How can a nanobody grip a surface where oily and charged side chains lie side by side? This site, on a bacterial type II mRNA interferase toxin of the RelE/StbE family, mixes hydrophobic strand residues with acids, bases and exposed backbone. Covering one group can mean crowding another or cutting it off from water.

Target sequence: MVLYKTPSFIRAAKQLIKKNPYISNDFKNTLEKLAEDPFDAQLKTHKLKGRLFGSYACSVNYEIRIIFQLIKDDDKREKIILFEGIGTHDNVY

Starting nanobody: QVQLVESGGGLVQAGGSLRLSCAASGSTSPSYFMGWYRQAPGKQRELVAAIIGGTRRIYADSVKGRFTLSRDNAKNTVYLQMNSLKPEDTAVYYCNVIIGGSYWGQGTQVTVSS

Co-folded model of the target and the binder:
Amino acid sequence: MVLYKTPSFIRAAKQLIKKNPYISNDFKNTLEKLAEDPFDAQLKTHKLKGRLFGSYACSVNYEIRIIFQLIKDDDKREKIILFEGIGTHDNVY
Amino acid sequence: QVQLVESGGGLVQAGGSLRLSCAASGSTSPSYFMGWYRQAPGKQRELVAAIIGGTRRIYADSVKGRFTLSRDNAKNTVYLQMNSLKPEDTAVYYCNVIIGGSYWGQGTQVTVSS
Repeated sequence: MVLYKTPSFIRAAKQLIKKNPYISNDFKNTLEKLAEDPFDAQLKTHKLKGRLFGSYACSVNYEIRIIFQLIKDDDKREKIILFEGIGTHDNVY
Repeated sequence: QVQLVESGGGLVQAGGSLRLSCAASGSTSPSYFMGWYRQAPGKQRELVAAIIGGTRRIYADSVKGRFTLSRDNAKNTVYLQMNSLKPEDTAVYYCNVIIGGSYWGQGTQVTVSS
């Protein structure tokens, strides 16, 4: 999997970790699992509804979610994860 | 905050052309992702074409050589030129823009008749 991080995702992740340093290891582990298999059972990945239809969410921990899209580039035979946002349940949905 | 205006859909004969546009307003940030998805009746939404990070263009195999994605940075607008249309291209086309957050258009119907 190839990871694409939007500038807004990078800023949100940095701010979240600055305020909550205890999630840093969970965040790193989550990105590693996503790169390996976005449907790994521990990620609890699911499709979103409503205004975020077309996107997925996974869990960093019980509180923090990452929102992303899965994109397939057949020309390069690559699977892409495009990160859209990160935060608490209420802040990302 | 950010608003998307989609246009250019409609009814066209097979072999014809349409040009879709999607203008993003309400943001001063450059769009990181601009793309088009489509959903035909009874099918899942699929990527048609996209620009990621301003440089990487992706096209679905089913539209390569027929569809061309372009953008106008000054207007923060993405265009999809659809040539040699086939009945299989019939779908609702959705613009997706990521600019501080992810935004989806309301959808525009494209119908290609035999």

All structures and binding effects here are computed, not measured, and may be mistaken. Numbering is sequential along each chain. Each step mutates the current lead, initially the starting nanobody, and is discarded unless it improves on it. Mutated residues belong to the nanobody, and the residues they contact belong to the target.

## Step 1: Positions 32 and 58

What do Tyr32Met and Ile58Lys do? In CDR1, Tyr32 lies against target residues Tyr4 through Pro7 and Leu82. In CDR2, Ile58 touches Asp73.

Result: The variant scores below the starting design. The model cannot place it reliably, so contacts offer no explanation.

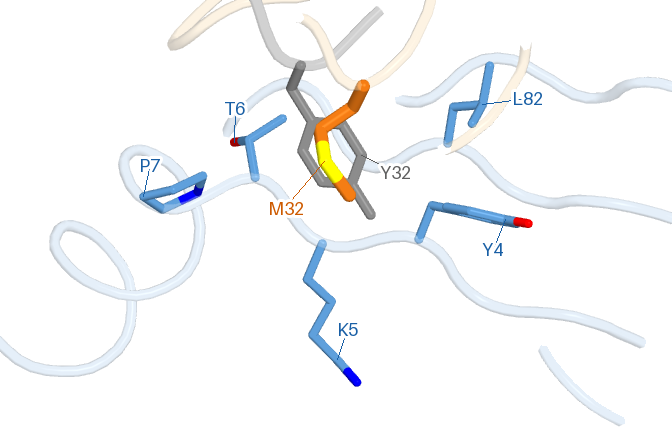
Tyr32Met near Tyr4, Pro7 and Leu82, with the old side chain gray, the new one orange and target residues blue. In every panel, a dashed line is a polar contact in that particular model; the text goes by what most predictions agree on, which may be fewer bonds.

## Step 2: Positions 32 and 98

How do Tyr32Glu and Ile98Leu fare? Tyr32 covers the stretch around target Thr6, while Ile98 in CDR3 meets Thr6, Leu82 and Glu84.

Result: Predicted affinity rises, making this the current lead. Glu32 rests on Thr6, Pro7 and Ser8, hydrogen-bonding to Ser8's side chain and backbone. Leu98 keeps Leu82 and Glu84. Nanobody Ser102 gains a hydrogen bond to Glu84, while Arg56 loses one to Tyr4. A carboxylate plausibly suits the exposed backbone NH at this helix's start, though either mutation could be responsible.

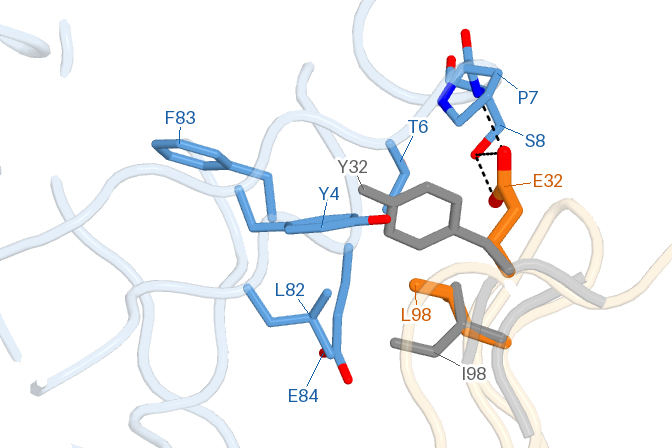
Tyr32Glu and Ile98Leu with Thr6, Ser8, Leu82 and Glu84.

## Step 3: Positions 98 and 100

What follows from Leu98Trp and Gly100Tyr in CDR3? Leu98 contacts target Leu82 and Glu84, and Gly100 grazes Ser8.

Result: The pair is predicted to diminish binding. Trp98 trades Leu82 for Leu52, and Tyr100 leans on Ser8 and hydrogen-bonds to Arg11. Nanobody Ser102 loses its bond to Glu84, suggesting that the rings disturb the loop's fit.

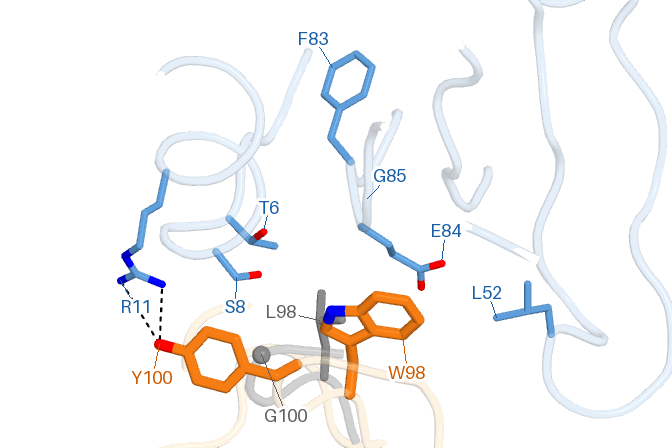
Leu98Trp and Gly100Tyr with Ser8, Arg11, Leu52 and Glu84.

## Step 4: Positions 98 and 100

What about Leu98Asn and Gly100Pro? Again, leucine sits on target Leu82 and Glu84, and glycine hardly reaches Ser8.

Result: This design is inferior by the score. Asn98 only brushes the surface, while Pro100 meets Ser8. Lost packing or a stiffer loop could be the cause.

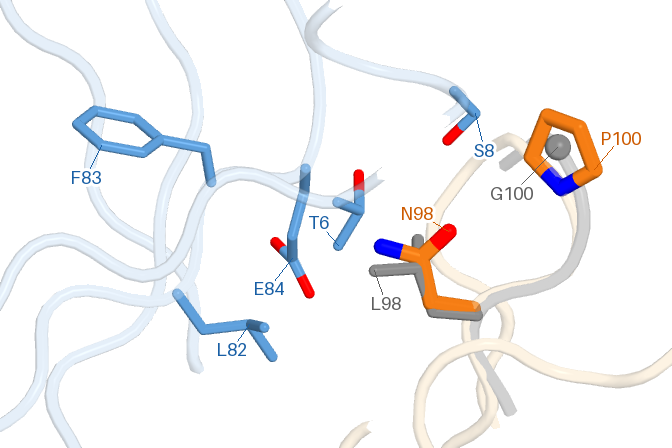
Leu98Asn and Gly100Pro with Ser8, Leu82 and Glu84.

## Step 5: Positions 32 and 56

What happens with Glu32Gly and Arg56Ile? Glu32 bonds to target Ser8. Arg56, in CDR2, forms salt bridges with Asp73 and Glu78 beside the like-charged Lys76.

Result: The variant is far less likely to bind, by the model. No dependable binding arrangement emerges, perhaps because two polar anchors vanish together.

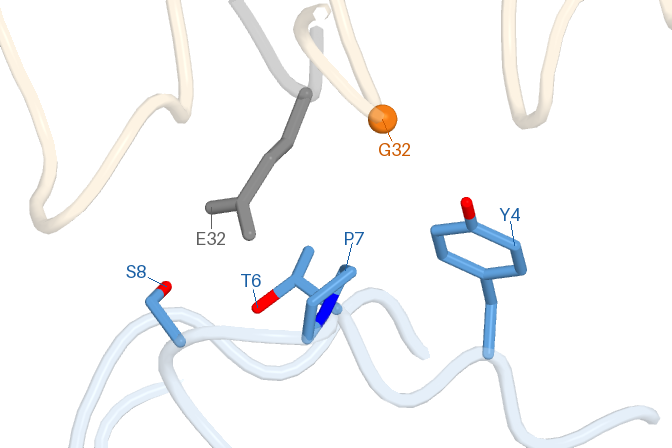
Glu32Gly with Thr6, Pro7 and Ser8.

## Step 6: Positions 56 and 98

How do Arg56Trp and Leu98Phe compare with the current lead? Arg56 pairs with target Asp73 and Glu78, and Leu98 touches Leu82 and Glu84.

Result: Predicted affinity falls. Trp56 hydrogen-bonds to Asp73 and rests on Lys76 and Ile80, while Phe98 meets Thr6, Ser8 and Glu84. The added packing may not repay the lost salt bridges.

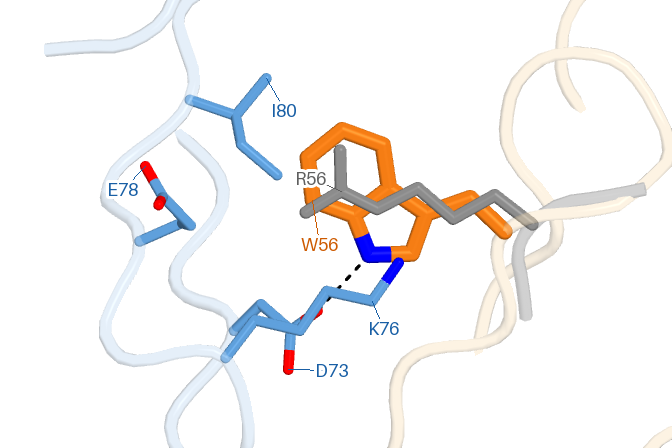
Arg56Trp with Asp73, Lys76, Glu78 and Ile80.

## Step 7: Positions 33 and 53

What do Phe33Leu and Gly53Arg change? Phe33 in CDR1 covers target Ile71 and Leu82, while Gly53 in CDR2 skims Tyr4.

Result: The design scores below the current lead. Arg53 settles against Tyr4, but Leu33 retains only Leu82. Leucine may be too small to span this hydrophobic patch.

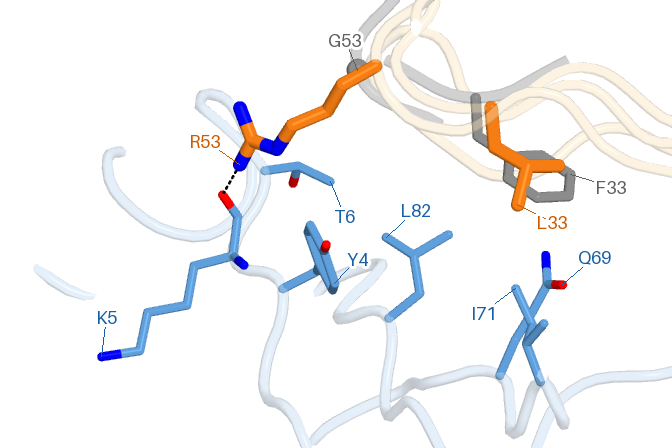
Phe33Leu and Gly53Arg with Tyr4, Ile71 and Leu82.

## Step 8: Positions 32 and 102

What is the effect of Glu32Ser and Ser102Gly? Glu32 hydrogen-bonds to target Ser8, and Ser102 in CDR3 to Glu84.

Result: These mutations are predicted to diminish binding. Ser32 touches only Thr6, and Gly102 scarcely reaches Arg51 and Glu84. Losing hydrogen bonds at both positions is the likely cost.

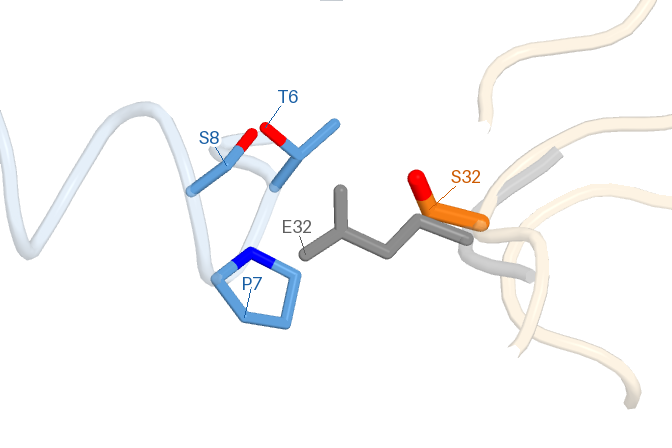
Glu32Ser with Thr6, Pro7 and Ser8.

## Step 9: Positions 52 and 56

How does CDR2 respond to Ile52Pro and Arg56Ser? Ile52 lies against target Tyr4, and Arg56 bridges Asp73 and Glu78.

Result: By the model, binding becomes less likely. Pro52 makes a backbone hydrogen bond to Tyr4, but Ser56 holds no lasting contact, probably leaving the acids without a partner.

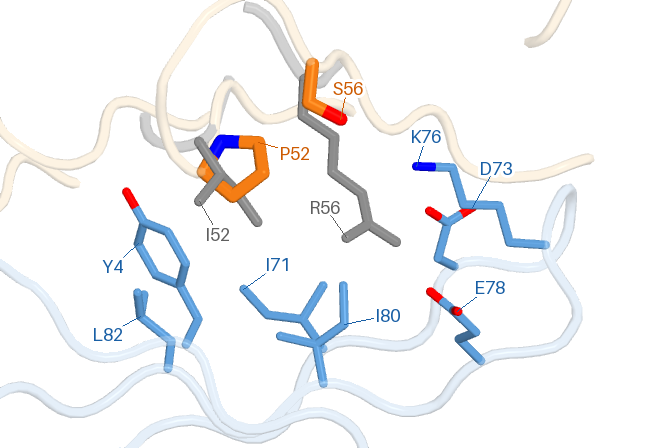
Ile52Pro and Arg56Ser with Tyr4, Asp73 and Glu78.

## Step 10: Positions 32 and 102

What comes of Glu32His and Ser102His? The existing side chains hydrogen-bond to target Ser8 and Glu84, respectively.

Result: Predicted affinity falls sharply. His32 rests on Thr6 and Pro7, and His102 on Leu52 and Glu84. Neither keeps the hydrogen bonding, for which ring contact seems a poor substitute.

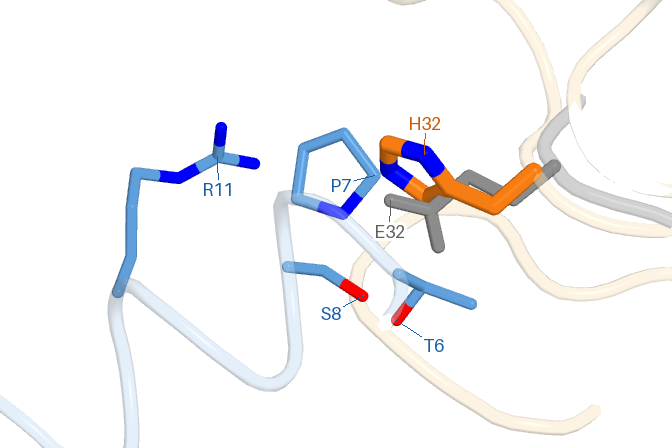
Glu32His with Thr6, Pro7 and Ser8.

## Step 11: Position 102

What does Ser102Lys do alone? Ser102 donates a hydrogen bond to target Glu84.

Result: It is predicted to boost binding and joins the current lead. Lys102 forms a salt bridge with Glu84, hydrogen-bonds to Ser55 and lies along Leu52. This isolated gain probably comes from a long chain that packs while delivering positive charge to the acid.

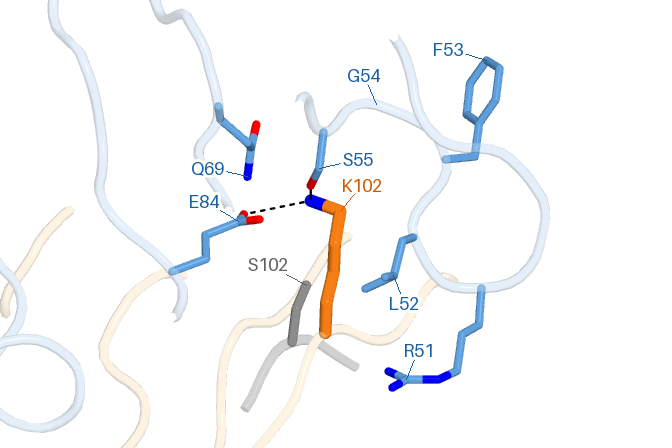
Ser102Lys with Leu52, Ser55 and Glu84.

## Step 12: Positions 56 and 98

Where do Arg56Lys and Leu98Gly take the design? Arg56 pairs with target Asp73 and Glu78 and touches Ile80, while Leu98 rests on Glu84.

Result: It scores far below the current lead. Lys56 keeps Asp73 and Ile80 but misses Glu78, and Gly98 loses steady contact. Nanobody Asn96 and Trp104 also lose hydrogen bonds to Gln69 and the Phe53 backbone, though Trp104 finds Arg51's backbone. Removing leucine may unsettle CDR3.

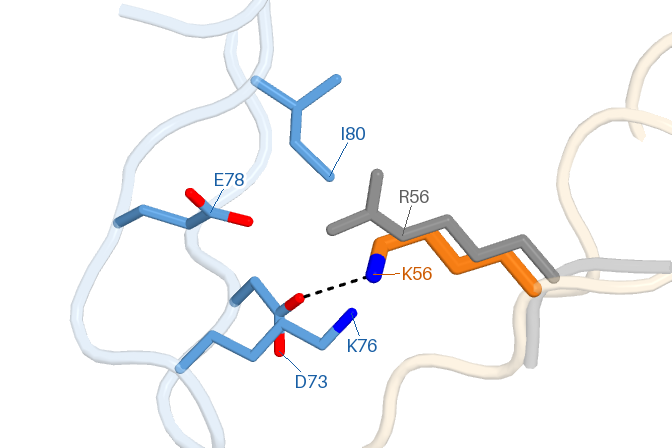
Arg56Lys with Asp73, Glu78 and Ile80.

## Step 13: Position 30

Does Pro30Asp matter? Pro30, in CDR1, has no persistent target contact.

Result: Predicted affinity is essentially unchanged, so the current lead stays. Asp30 also makes no lasting contact, which probably explains the tolerance.

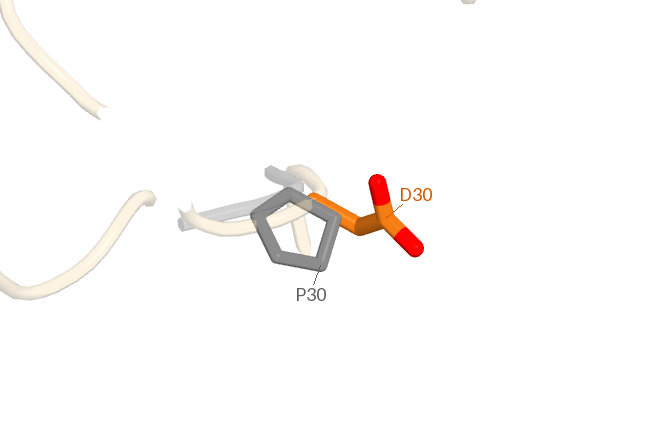
Pro30Asp, with no target residue near enough to draw.

## Step 14: Positions 32 and 56

How do the charge-preserving Glu32Asp and Arg56Lys perform? Glu32 bonds to target Ser8's side chain and backbone, and Arg56 to Asp73 and Glu78.

Result: The pair is inferior by the score. Asp32 keeps the Ser8 side chain but loses its backbone and Pro7. Lys56 again misses Glu78. Reach and shape appear to matter alongside charge.

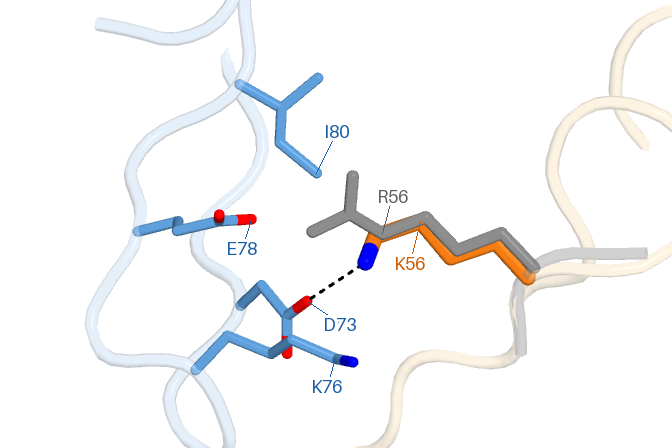
Arg56Lys with Asp73, Lys76 and Glu78.

## Step 15: Positions 32 and 96

What about Glu32Pro with Asn96Asp? Glu32 engages target Ser8, and Asn96 in CDR3 hydrogen-bonds to Gln69.

Result: The model makes this variant less likely to bind. Pro32 touches Thr6 and Pro7 but abandons Ser8. Asp96 keeps Gln69 yet sits near Glu84, which may repel it. Nanobody Lys102 also loses its bond to Ser55.

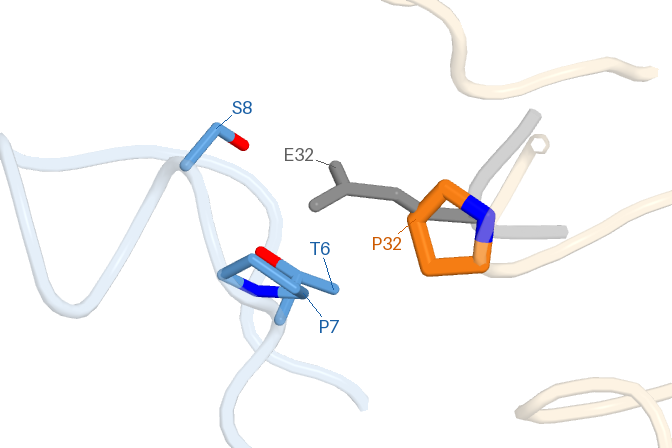
Glu32Pro with Thr6, Pro7 and Ser8.

## Step 16: Positions 31 and 57

What do Ser31Ile in CDR1 and Arg57Tyr in CDR2 do? Neither existing residue consistently touches the target.

Result: The variant scores above the current lead and replaces it. Neither new residue makes steady contact, and nanobody Asp61 now sits near the like-charged target Asp75. The contacts do not explain the gain.

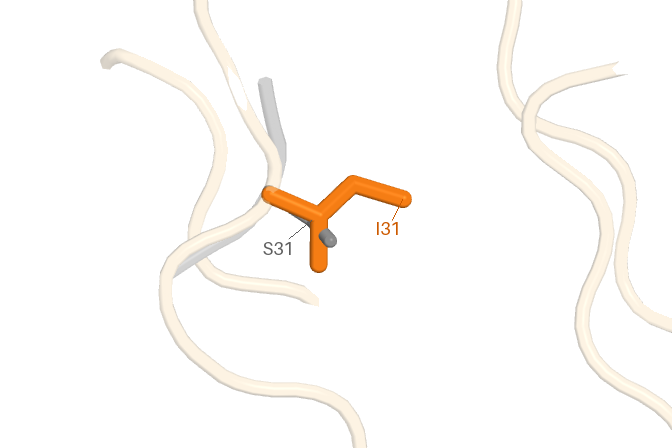
Ser31Ile, with no target residue near enough to draw.

## Step 17: Positions 98 and 102

How do Leu98Thr and Lys102Arg fare? Leu98 touches target Glu84, and Lys102 engages Leu52, Ser55 and Glu84.

Result: A large drop in binding is predicted. Thr98 only grazes Gln69 and Glu84. Arg102 keeps Ser55 and Glu84, leaves Leu52 and bonds to Gln69 and the Phe53 backbone, which nanobody Asn96 and Trp104 respectively lose. Arginine may displace its neighbours, but those losses also accompanied Leu98Gly, so shrinking position 98 is equally suspect.

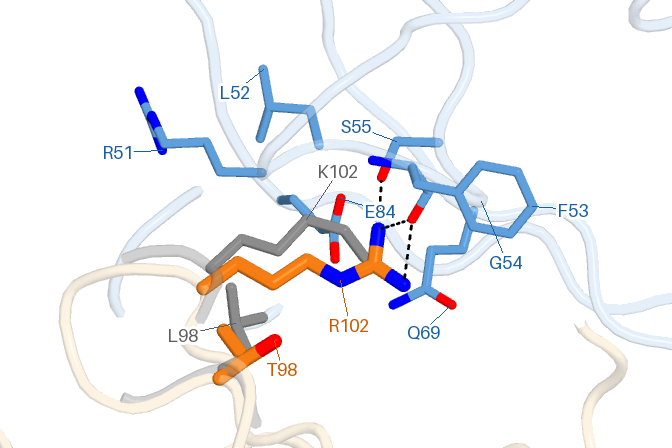
Leu98Thr and Lys102Arg with Phe53, Ser55, Gln69 and Glu84.

## Step 18: Positions 32 and 96

What happens with Glu32Met and Asn96Gln? Glu32 hydrogen-bonds to target Ser8, and Asn96 to Gln69.

Result: Predicted affinity falls. Gln96 preserves the Gln69 bond, while Met32 touches only Thr6 and Pro7. Losing Ser8 is the likelier cause, though it is not tested alone.

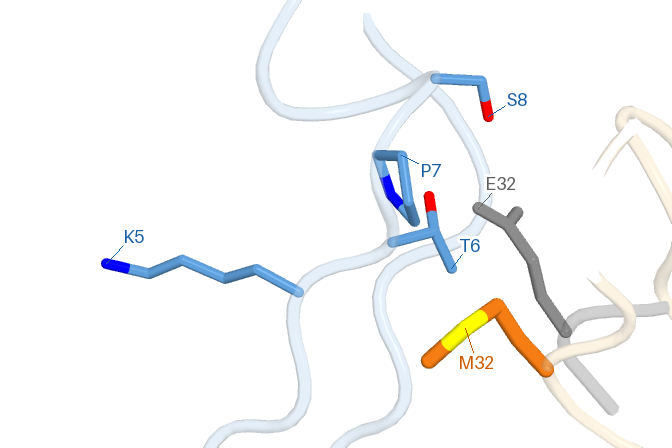
Glu32Met with Thr6, Pro7 and Ser8.

## What does this target want?

The best design comes from step 16 and carries Ser31Ile, Tyr32Glu, Arg57Tyr, Ile98Leu and Ser102Lys. It scores far above the start, with a confidently modelled interface.

Final nanobody: QVQLVESGGGLVQAGGSLRLSCAASGSTSPIEFMGWYRQAPGKQRELVAAIIGGTRYIYADSVKGRFTLSRDNAKNTVYLQMNSLKPEDTAVYYCNVLIGGKYWGQGTQVTVSS

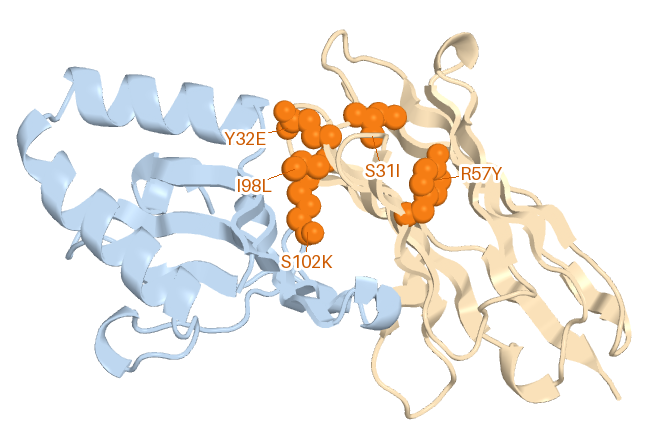
The final complex, with the target pale blue, the nanobody pale orange and mutated side chains as orange spheres.

The predictions favor well-placed charges around a hydrophobic patch. On the nanobody, that means glutamate at 32 for target Ser8, arginine at 56 for Asp73 and Glu78, and lysine at 102 for Glu84 and Ser55. Phe33 covers target Ile71 and Leu82, medium-sized Leu98 rests on Glu84, and neutral Asn96 bonds to Gln69. Ile31 and Tyr57 are favored together for unclear reasons.

The unmutated framework also contributes: Tyr37 bonds to target Gln69, Arg45 and Trp104 meet Phe53, and Lys64 pairs with Asp75.

The predictions argue against losing the hydrogen bonds at 32, replacing arginine at 56, putting small or aromatic residues at 98, and placing an acid at 96. Those warnings come from paired mutations, so the evidence for any single residue is firmest for Lys102.